Ribonuclease HI from Fructobacillus poses a mixed chemical problem at this site: exposed hydrophobic side chains lie among charged residues and backbone groups able to form hydrogen bonds. A binder has to cover the greasy surface while accommodating its polar neighbours.

The target sequence is: MIQIQTDAAFRQSTKESAAGIVFVKNKEQIPLKSSLKHCESNHEAEFQALIWGLKQVQAELNDNEIIQIQSDSEILVTSLQKQYAKHYQKEVDEILGLLPNLDMVFFIWIPDNKNKGPHQLAWQVLNQD

The starting binder is a 122-residue nanobody: AVQLQASGGGFVQPGGSLRLSCAASGFTISGNAFGWFRQAPGKEREFVSYINGDGSKTYYEDSVKGRFTISRDNSKNTVYLQMNSLRAEDTATYYCAARVRSPYGGGRPQYWGQGTQVTVSS

A model of the two together, with the target as the first chain:
């Protein structure tokens, strides 16, 4: 089974955004982080962080393994569960296209106190001078 | 409206058995994949078991292999998790989830049921 925890950091004043990802496969945790392009909102940043994270680990994904994707963003999770977003349909479609077998992929909301790893990774990027 | 109702939880002694049910309404389960997940207090939700749309493939988390069996009964529109040889560490809220083909377009949206509590204690 594969687990992917995702979070974004976003500064409204500068539009700076960053991704924080914890990728778990074979009980090994791999932290990933990066700056993102400027986003217009924290919601856009959440979608862009997951897109970036999936691209980084795409070679590790396969169609015969359960993939669990966890986020504290209600909009991200519900949009992916419904496969529909009023304002983020292109991002939803891109995320779904990066996954090898949607029947074995589960999108799960978790509270932010259970998503501290990706949170810290994303803010480490934005807090660099 | 698509709904999943998980039931069959309760209190049981170590070594005991329970059968959980995930009853579906608003769609037929035939052709739709299902999963069982569990969450203990203070823990992250974890995968337990999966069955594909025609029942030809099943998967189990390592700690439950040989003790838990996922099955489906299309005539009752229900998926089951038979849990044998229960241990204290199986104590959790159990959730079922489904991938359901949309009647209004392409795609297979995901739905979650309410949880049912399983408590394994002496």
């Amino acid at each position: 089974m594969i687990q992917i925890q995702t979070d974004a950091a976003f500064r409204q004043s500068t539009k700076e955004s960053a991704a924080g990802i914890v990728f778990v496969k074979n009980k090994e945790q791999i932290p990933l982080k990066s700056s993102l392009k400027h986003c217009e909102s924290n919601h856009e940043a959440e979608f862009q962080a997951l897109i970036w994270g999936l691209k980084q680990v795409q070679a590790e994904l396969n169609d015969n393994e359960i993939i669990q994707i966890q986020s504290d963003s209600e909009i991200l999770v519900t949009s992916l569960q419904k496969q529909y977003a009023k304002h983020y349909q292109k991002e939803v479609d891109e995320i779904l296209g990066l996954l090898p077998n949607l029947d074995m992929v589960f999108f799960i909301w978790i509270p932010d106190n259970k998503n501290k790893g990706p949170h810290q990774l994303a803010w480490q990027v934005l807090n660099q001078d | 409206a698509v709904q999943l109702q998980a039931s069959g939880g309760g209190f049981v002694q170590p070594g005991g058995s329970l059968r959980l049910s995930c009853a579906a309404s608003g769609f037929t389960i035939s052709g739709n994949a299902f999963g069982w997940f569990r969450q203990a207090p203070g823990k992250e939700r974890e995968f337990v078991s999966y069955i594909n749309g025609d029942g030809s493939k099943t998967y189990y988390e390592d700690s439950v292999k040989g003790r838990f069996t996922i099955s489906r009964d299309n005539s009752k529109n229900t998926v089951y998790l038979q849990m044998n040889s229960l241990r204290a560490e199986d104590t959790a809220t159990y959730y079922c989830a489904a991938r359901v083909r949309s009647p209004y377009g392409g795609g297979r949206p995901q739905y979650w049921g309410q949880g049912t509590q399983v408590t394994v204690s002496s």

Every structure and every effect on binding described here comes from computer prediction, and none is measured. Numbering runs sequentially along each chain, without an antibody scheme. Each variant is made from the best design so far, called the parent, and compared with it.

What happens on changing binder Gly35 to Phe? This CDR1 glycine only grazes target Phe106.

Result: The edit brings a large predicted loss, and the parent stays. The variant has no reliable docked position. Probably there is too little room for a second ring beside target Phe106.

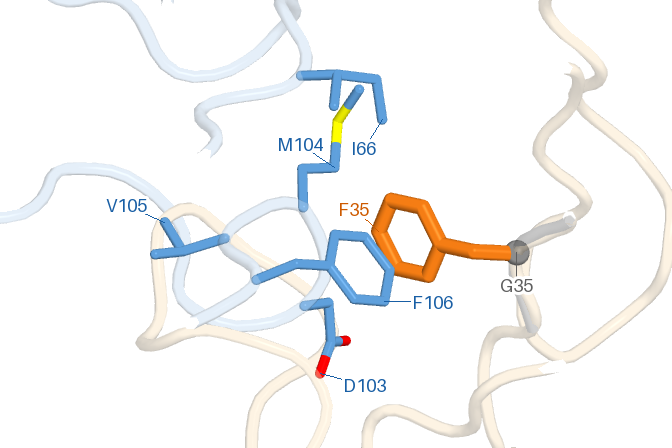
Gly35 to Phe is overlaid on the parent's pose, with the old residue gray, the new one orange, and target Ile66 and Asp103 through Phe106 blue. In every panel, a dashed line is a polar contact in that particular model; the description keeps to bonds found in a majority of the models.

How does the binder fare with two CDR3 edits, Gly107 to Asn and Gln110 to Val? The glycine brushes target Gln83. The glutamine rests against target Gln81 and Phe106, pairs backbone to backbone with Gln81, and hydrogen-bonds to the Phe107 backbone.

Result: The pair is predicted to destabilize the complex severely and is dropped. The binding geometry becomes uncertain. Valine cannot make side-chain hydrogen bonds, which may matter, but either edit could be responsible.

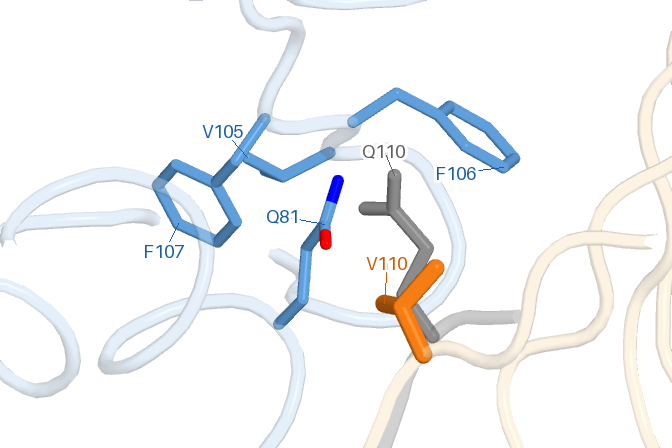
Gln110 to Val appears with target Gln81, Val105, Phe106 and Phe107.

What follows from changing binder Arg108 to Phe? This CDR3 arginine forms a salt bridge with target Asp103, and its backbone hydrogen-bonds to target Gln83.

Result: The variant underperforms in silico and is set aside. The phenylalanine keeps the backbone bond and meets target Leu102, but the salt bridge is gone. The ring's packing apparently falls short of repaying that loss.

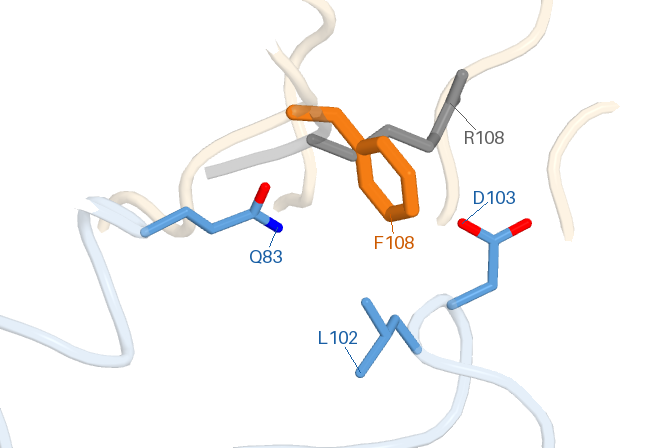
Arg108 to Phe is shown beside target Gln83, Leu102 and Asp103.

What about binder Arg99 to Pro, also in CDR3? The arginine hydrogen-bonds to the backbones of target Leu102 and Val105 and lies against Leu102 and Asp103.

Result: A large predicted loss leaves the parent in place. No dependable complex emerges. Proline cannot donate hydrogen bonds and also constrains the backbone, and either effect could be the cause.

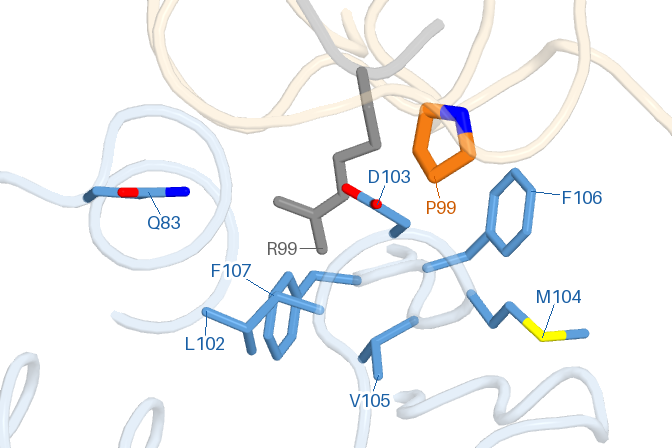
Arg99 to Pro is drawn with target Gln83 and Leu102 through Phe107.

What is the effect of binder Ala97 to Asp? The alanine sits at the base of CDR3, touching target Phe106.

Result: This variant falls far below the parent in silico and cannot be placed with confidence. Burying a carboxylate against a hydrophobic ring likely strips away its water without supplying a polar partner.

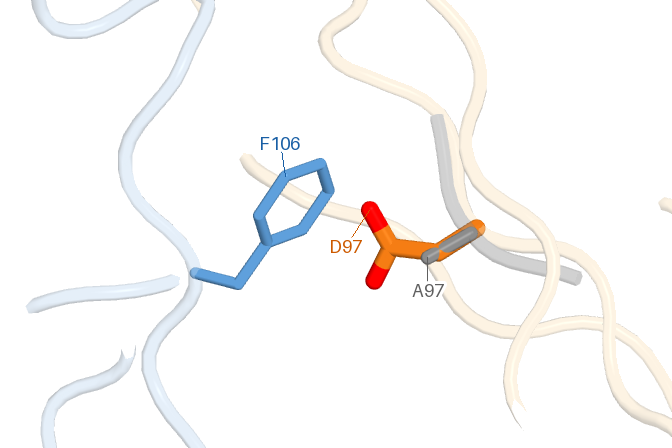
Ala97 to Asp is shown next to target Phe106.

How does the complex respond to binder Pro109 to Tyr? This CDR3 proline leans on target Lys82.

Result: The edit is predicted to destabilize the complex greatly and is discarded. With no trustworthy arrangement to inspect, one can only infer that the long, rigid aromatic side chain fits poorly here.

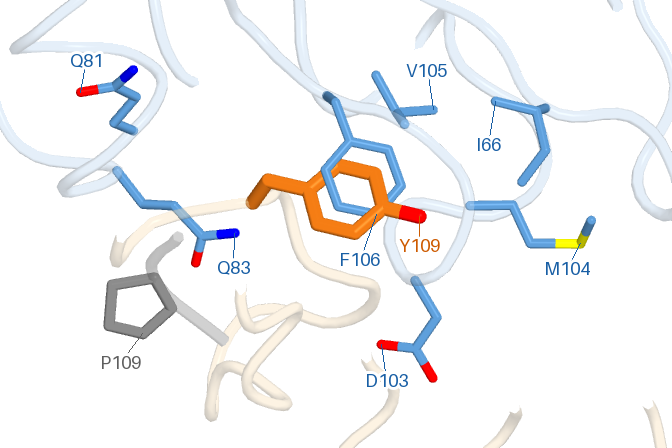
Pro109 to Tyr is overlaid on the parent's pose with target Ile66, Gln81, Gln83 and Asp103 through Phe106.

What if the binder edit is Pro109 to Leu, replacing the same contact with target Lys82?

Result: There is a predicted gain, and this variant becomes the parent. The leucine reaches both target Lys82 and Gln83. Elsewhere, binder Phe37 meets target Gln68, binder Tyr50 bonds to the target Asp103 backbone, and binder Arg99 touches target Phe106. A flexible aliphatic side chain may fill this space in a way that tyrosine cannot.

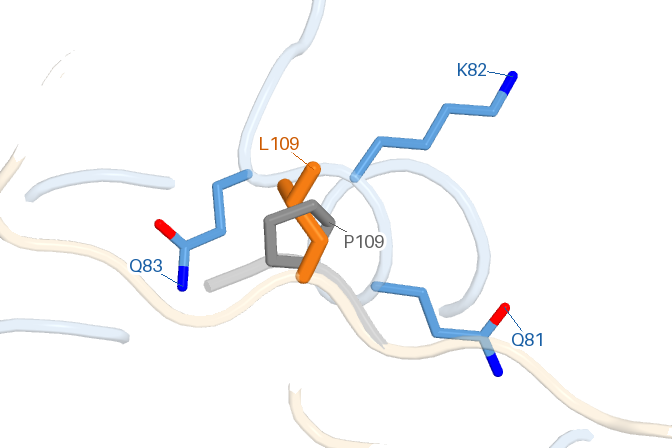
Pro109 to Leu appears with target Gln81, Lys82 and Gln83.

What comes of changing binder Tyr50 to Asn? This CDR2 tyrosine contacts target Ile66, Asp103, Met104 and Phe106, and hydrogen-bonds to the Asp103 backbone.

Result: The predicted loss is large, so the tyrosine stays. The variant finds no convincing placement. Asparagine can form hydrogen bonds, but is probably too short and polar to cover this mostly hydrophobic patch.

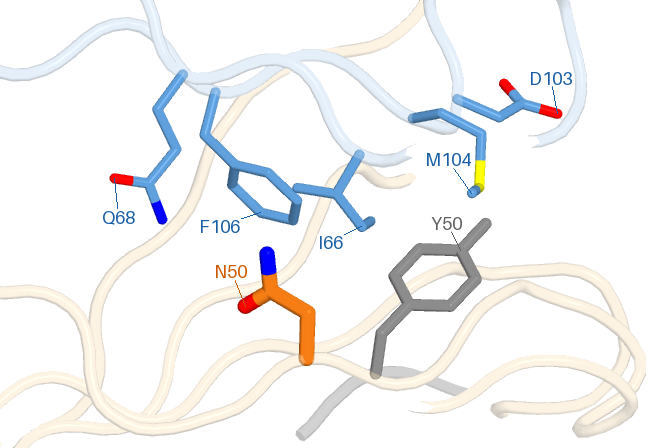
Tyr50 to Asn is drawn among target Ile66, Gln68, Asp103, Met104 and Phe106.

And what of binder Tyr50 to Ile, facing the same four target residues?

Result: The variant underperforms badly in silico and is dropped, again without a reliable docking. Hydrophobicity alone seems insufficient. Taken together, the two replacements suggest a need for tyrosine's reach, flat ring or hydroxyl.

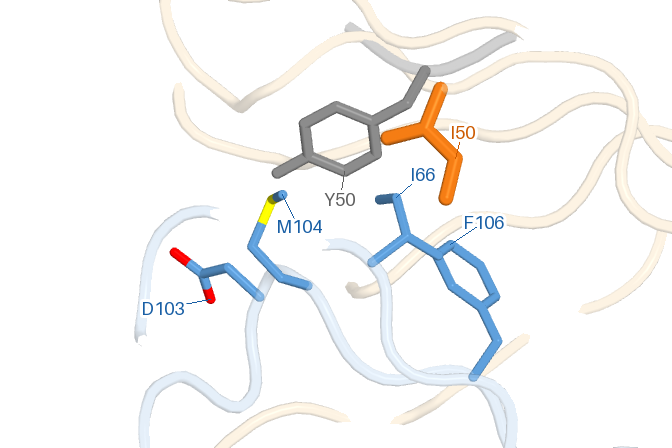
Tyr50 to Ile is shown with target Ile66, Asp103, Met104 and Phe106.

How does binder Ala97 to Leu fare, where the alanine's methyl group meets target Phe106?

Result: Leucine is predicted to destabilize the complex strongly and is not kept. Its contacts cannot be assigned with confidence. Since both a charged and a hydrophobic replacement fare poorly, limited space is the simplest shared explanation.

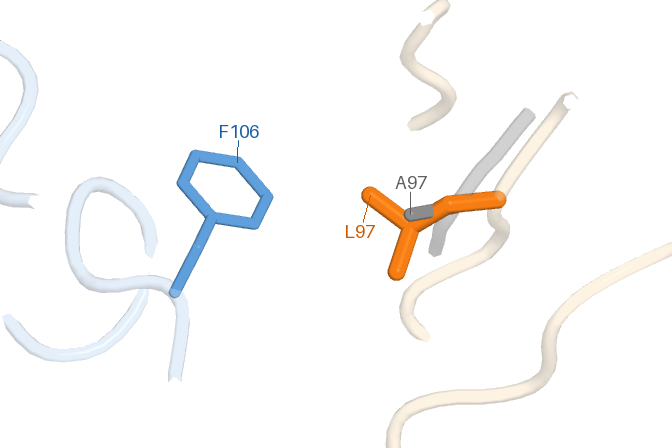
Ala97 to Leu is drawn beside target Phe106.

What happens when binder Gly31 to Asn accompanies Leu109 to Pro? The CDR1 glycine has no consistent target contact, while the leucine touches target Lys82 and Gln83.

Result: The combination gives a predicted loss, and the parent stands. The asparagine makes no lasting contact, and the proline reaches only target Lys82. Binder Arg99 loses its packing against target Phe106, as does binder Gln110 against target Phe107. Undoing the leucine could account for this outcome, though the edits are not separated.

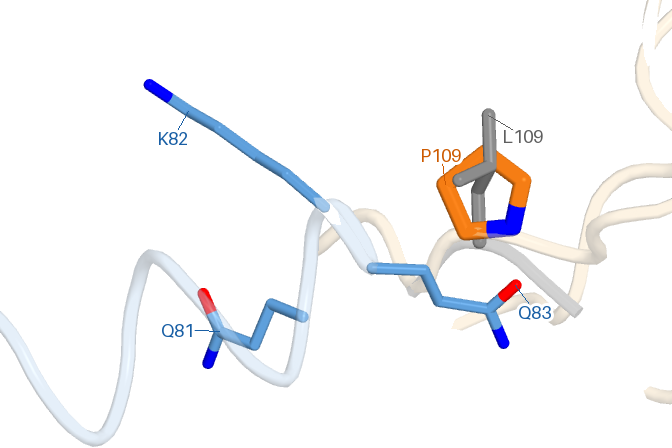
Leu109 to Pro appears with target Gln81, Lys82 and Gln83.

What if binder Asp54 to Ser accompanies Leu109 to Pro? The CDR2 aspartate has no persistent target contact, and the leucine again lies against target Lys82 and Gln83.

Result: This pair underperforms in silico and is set aside. The serine does not engage the target, and the proline keeps only target Lys82. The same packing by binder Arg99 and Gln110 disappears, although binder Tyr59 gains contact with target Ile66. The return to proline is again a plausible but unproven cause.

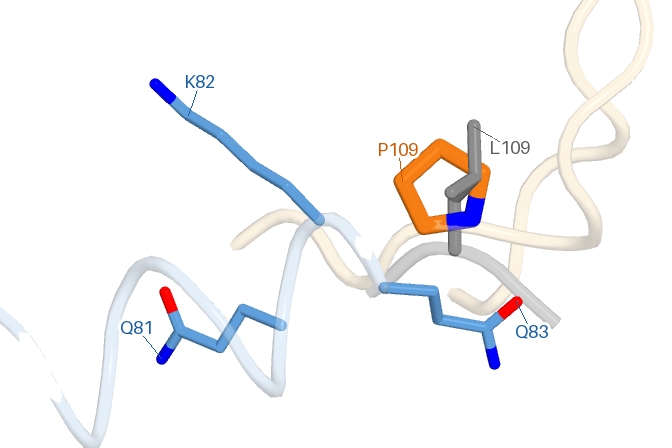
Target Gln81, Lys82 and Gln83 are drawn around Leu109 to Pro.

What if binder Gly105 to Thr accompanies Leu109 to Pro? This CDR3 glycine has no regular target contact, and the leucine touches target Lys82 and Gln83 as before.

Result: The variant outperforms the parent in silico, and both edits carry forward. The threonine makes no sustained contact, the proline touches only target Lys82, and binder Arg99 and Gln110 lose the same packing, so the contacts do not explain the gain. With proline restored, however, Thr105 is the only difference from the starting binder, which points to it as the helpful edit. It may restrict a flexible loop to a useful shape.

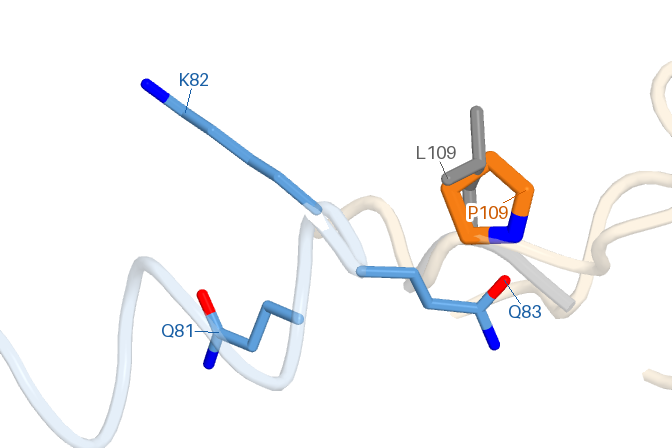
Leu109 to Pro is shown near target Gln81, Lys82 and Gln83.

How do binder Tyr50 to Arg and Arg99 to Lys fare together? The tyrosine covers target Ile66, Met104 and Phe106 and bonds to the Asp103 backbone. The arginine touches target Asp103 and bonds to the Leu102 and Val105 backbones.

Result: A large predicted loss follows, and neither edit is kept. The binder's position is unresolved. One edit puts charge on a hydrophobic patch, and the other shortens a side chain that bridges two backbone groups. Either or both may be to blame.

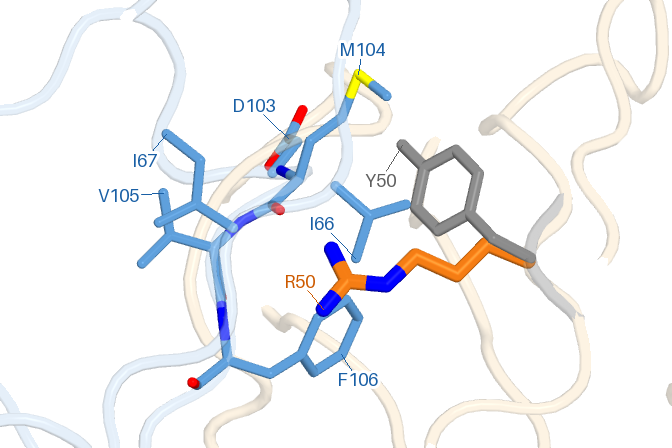
Tyr50 to Arg is overlaid on the parent's pose with target Ile66, Ile67 and Asp103 through Phe106.

What does binder Arg108 to Ile do? The arginine still has its salt bridge to target Asp103 and its backbone bond to target Gln83.

Result: The edit is predicted to stabilize the complex and is retained. The isoleucine keeps the backbone bond and nestles against target Leu102 and Asp103, while binder Arg101 takes over the salt bridge. Binder Arg99 regains target Phe106, and binder Phe47 loses a backbone hydrogen bond to target Gln68. Compared with phenylalanine, the compact isoleucine may fit better and leave room for another arginine to pair with the aspartate.

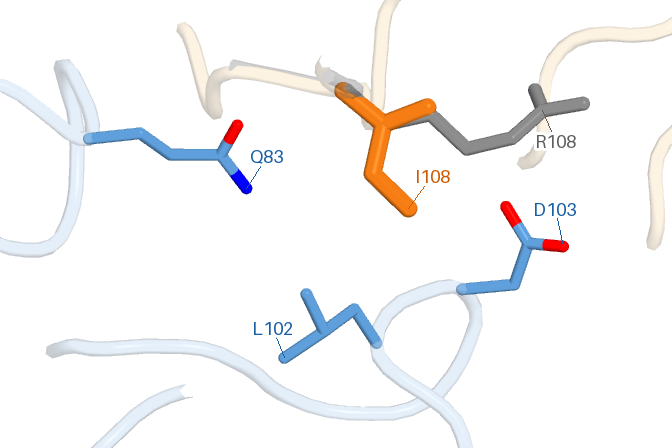
Arg108 to Ile appears with target Gln83, Leu102 and Asp103.

This variant is the best overall. It carries Gly105 to Thr and Arg108 to Ile, has a confidently modelled interface, and far outperforms the starting binder in silico.

Its sequence is: AVQLQASGGGFVQPGGSLRLSCAASGFTISGNAFGWFRQAPGKEREFVSYINGDGSKTYYEDSVKGRFTISRDNSKNTVYLQMNSLRAEDTATYYCAARVRSPYTGGIPQYWGQGTQVTVSS

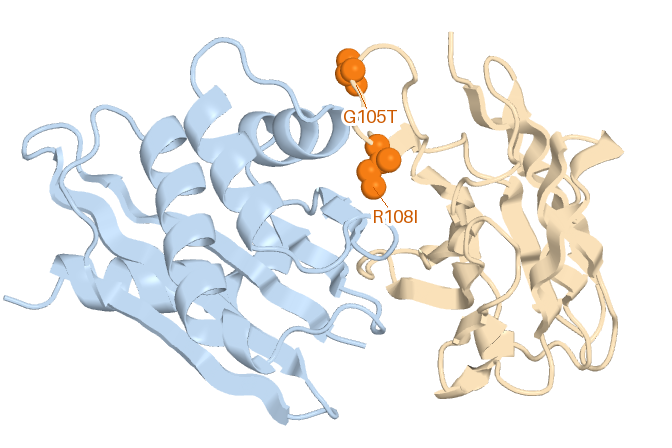
The whole final complex has the target pale blue, the binder pale orange, and the side chains that differ from the start as orange spheres.

The predictions favor a binder that fits closely around target Phe106. That means small residues at binder positions 35 and 97, and Tyr50 spread across target Ile66, Met104 and Phe106. Binder Arg99 and Gln110 supply hydrogen bonds to the target backbone, although Gln110 is never edited alone. Framework Phe37, Phe47 and Trp112 add hydrophobic contacts whose importance is untested.

Within the binder's CDR3, the predictions favor threonine at 105, isoleucine at 108 with Arg101 pairing with target Asp103, and proline or leucine at 109, though leucine is untried alongside Thr105. They argue against the aromatic rings tried at 108 and 109, bulk at 35, bulk or charge at 97, proline at 99, and giving up the tyrosine at 50.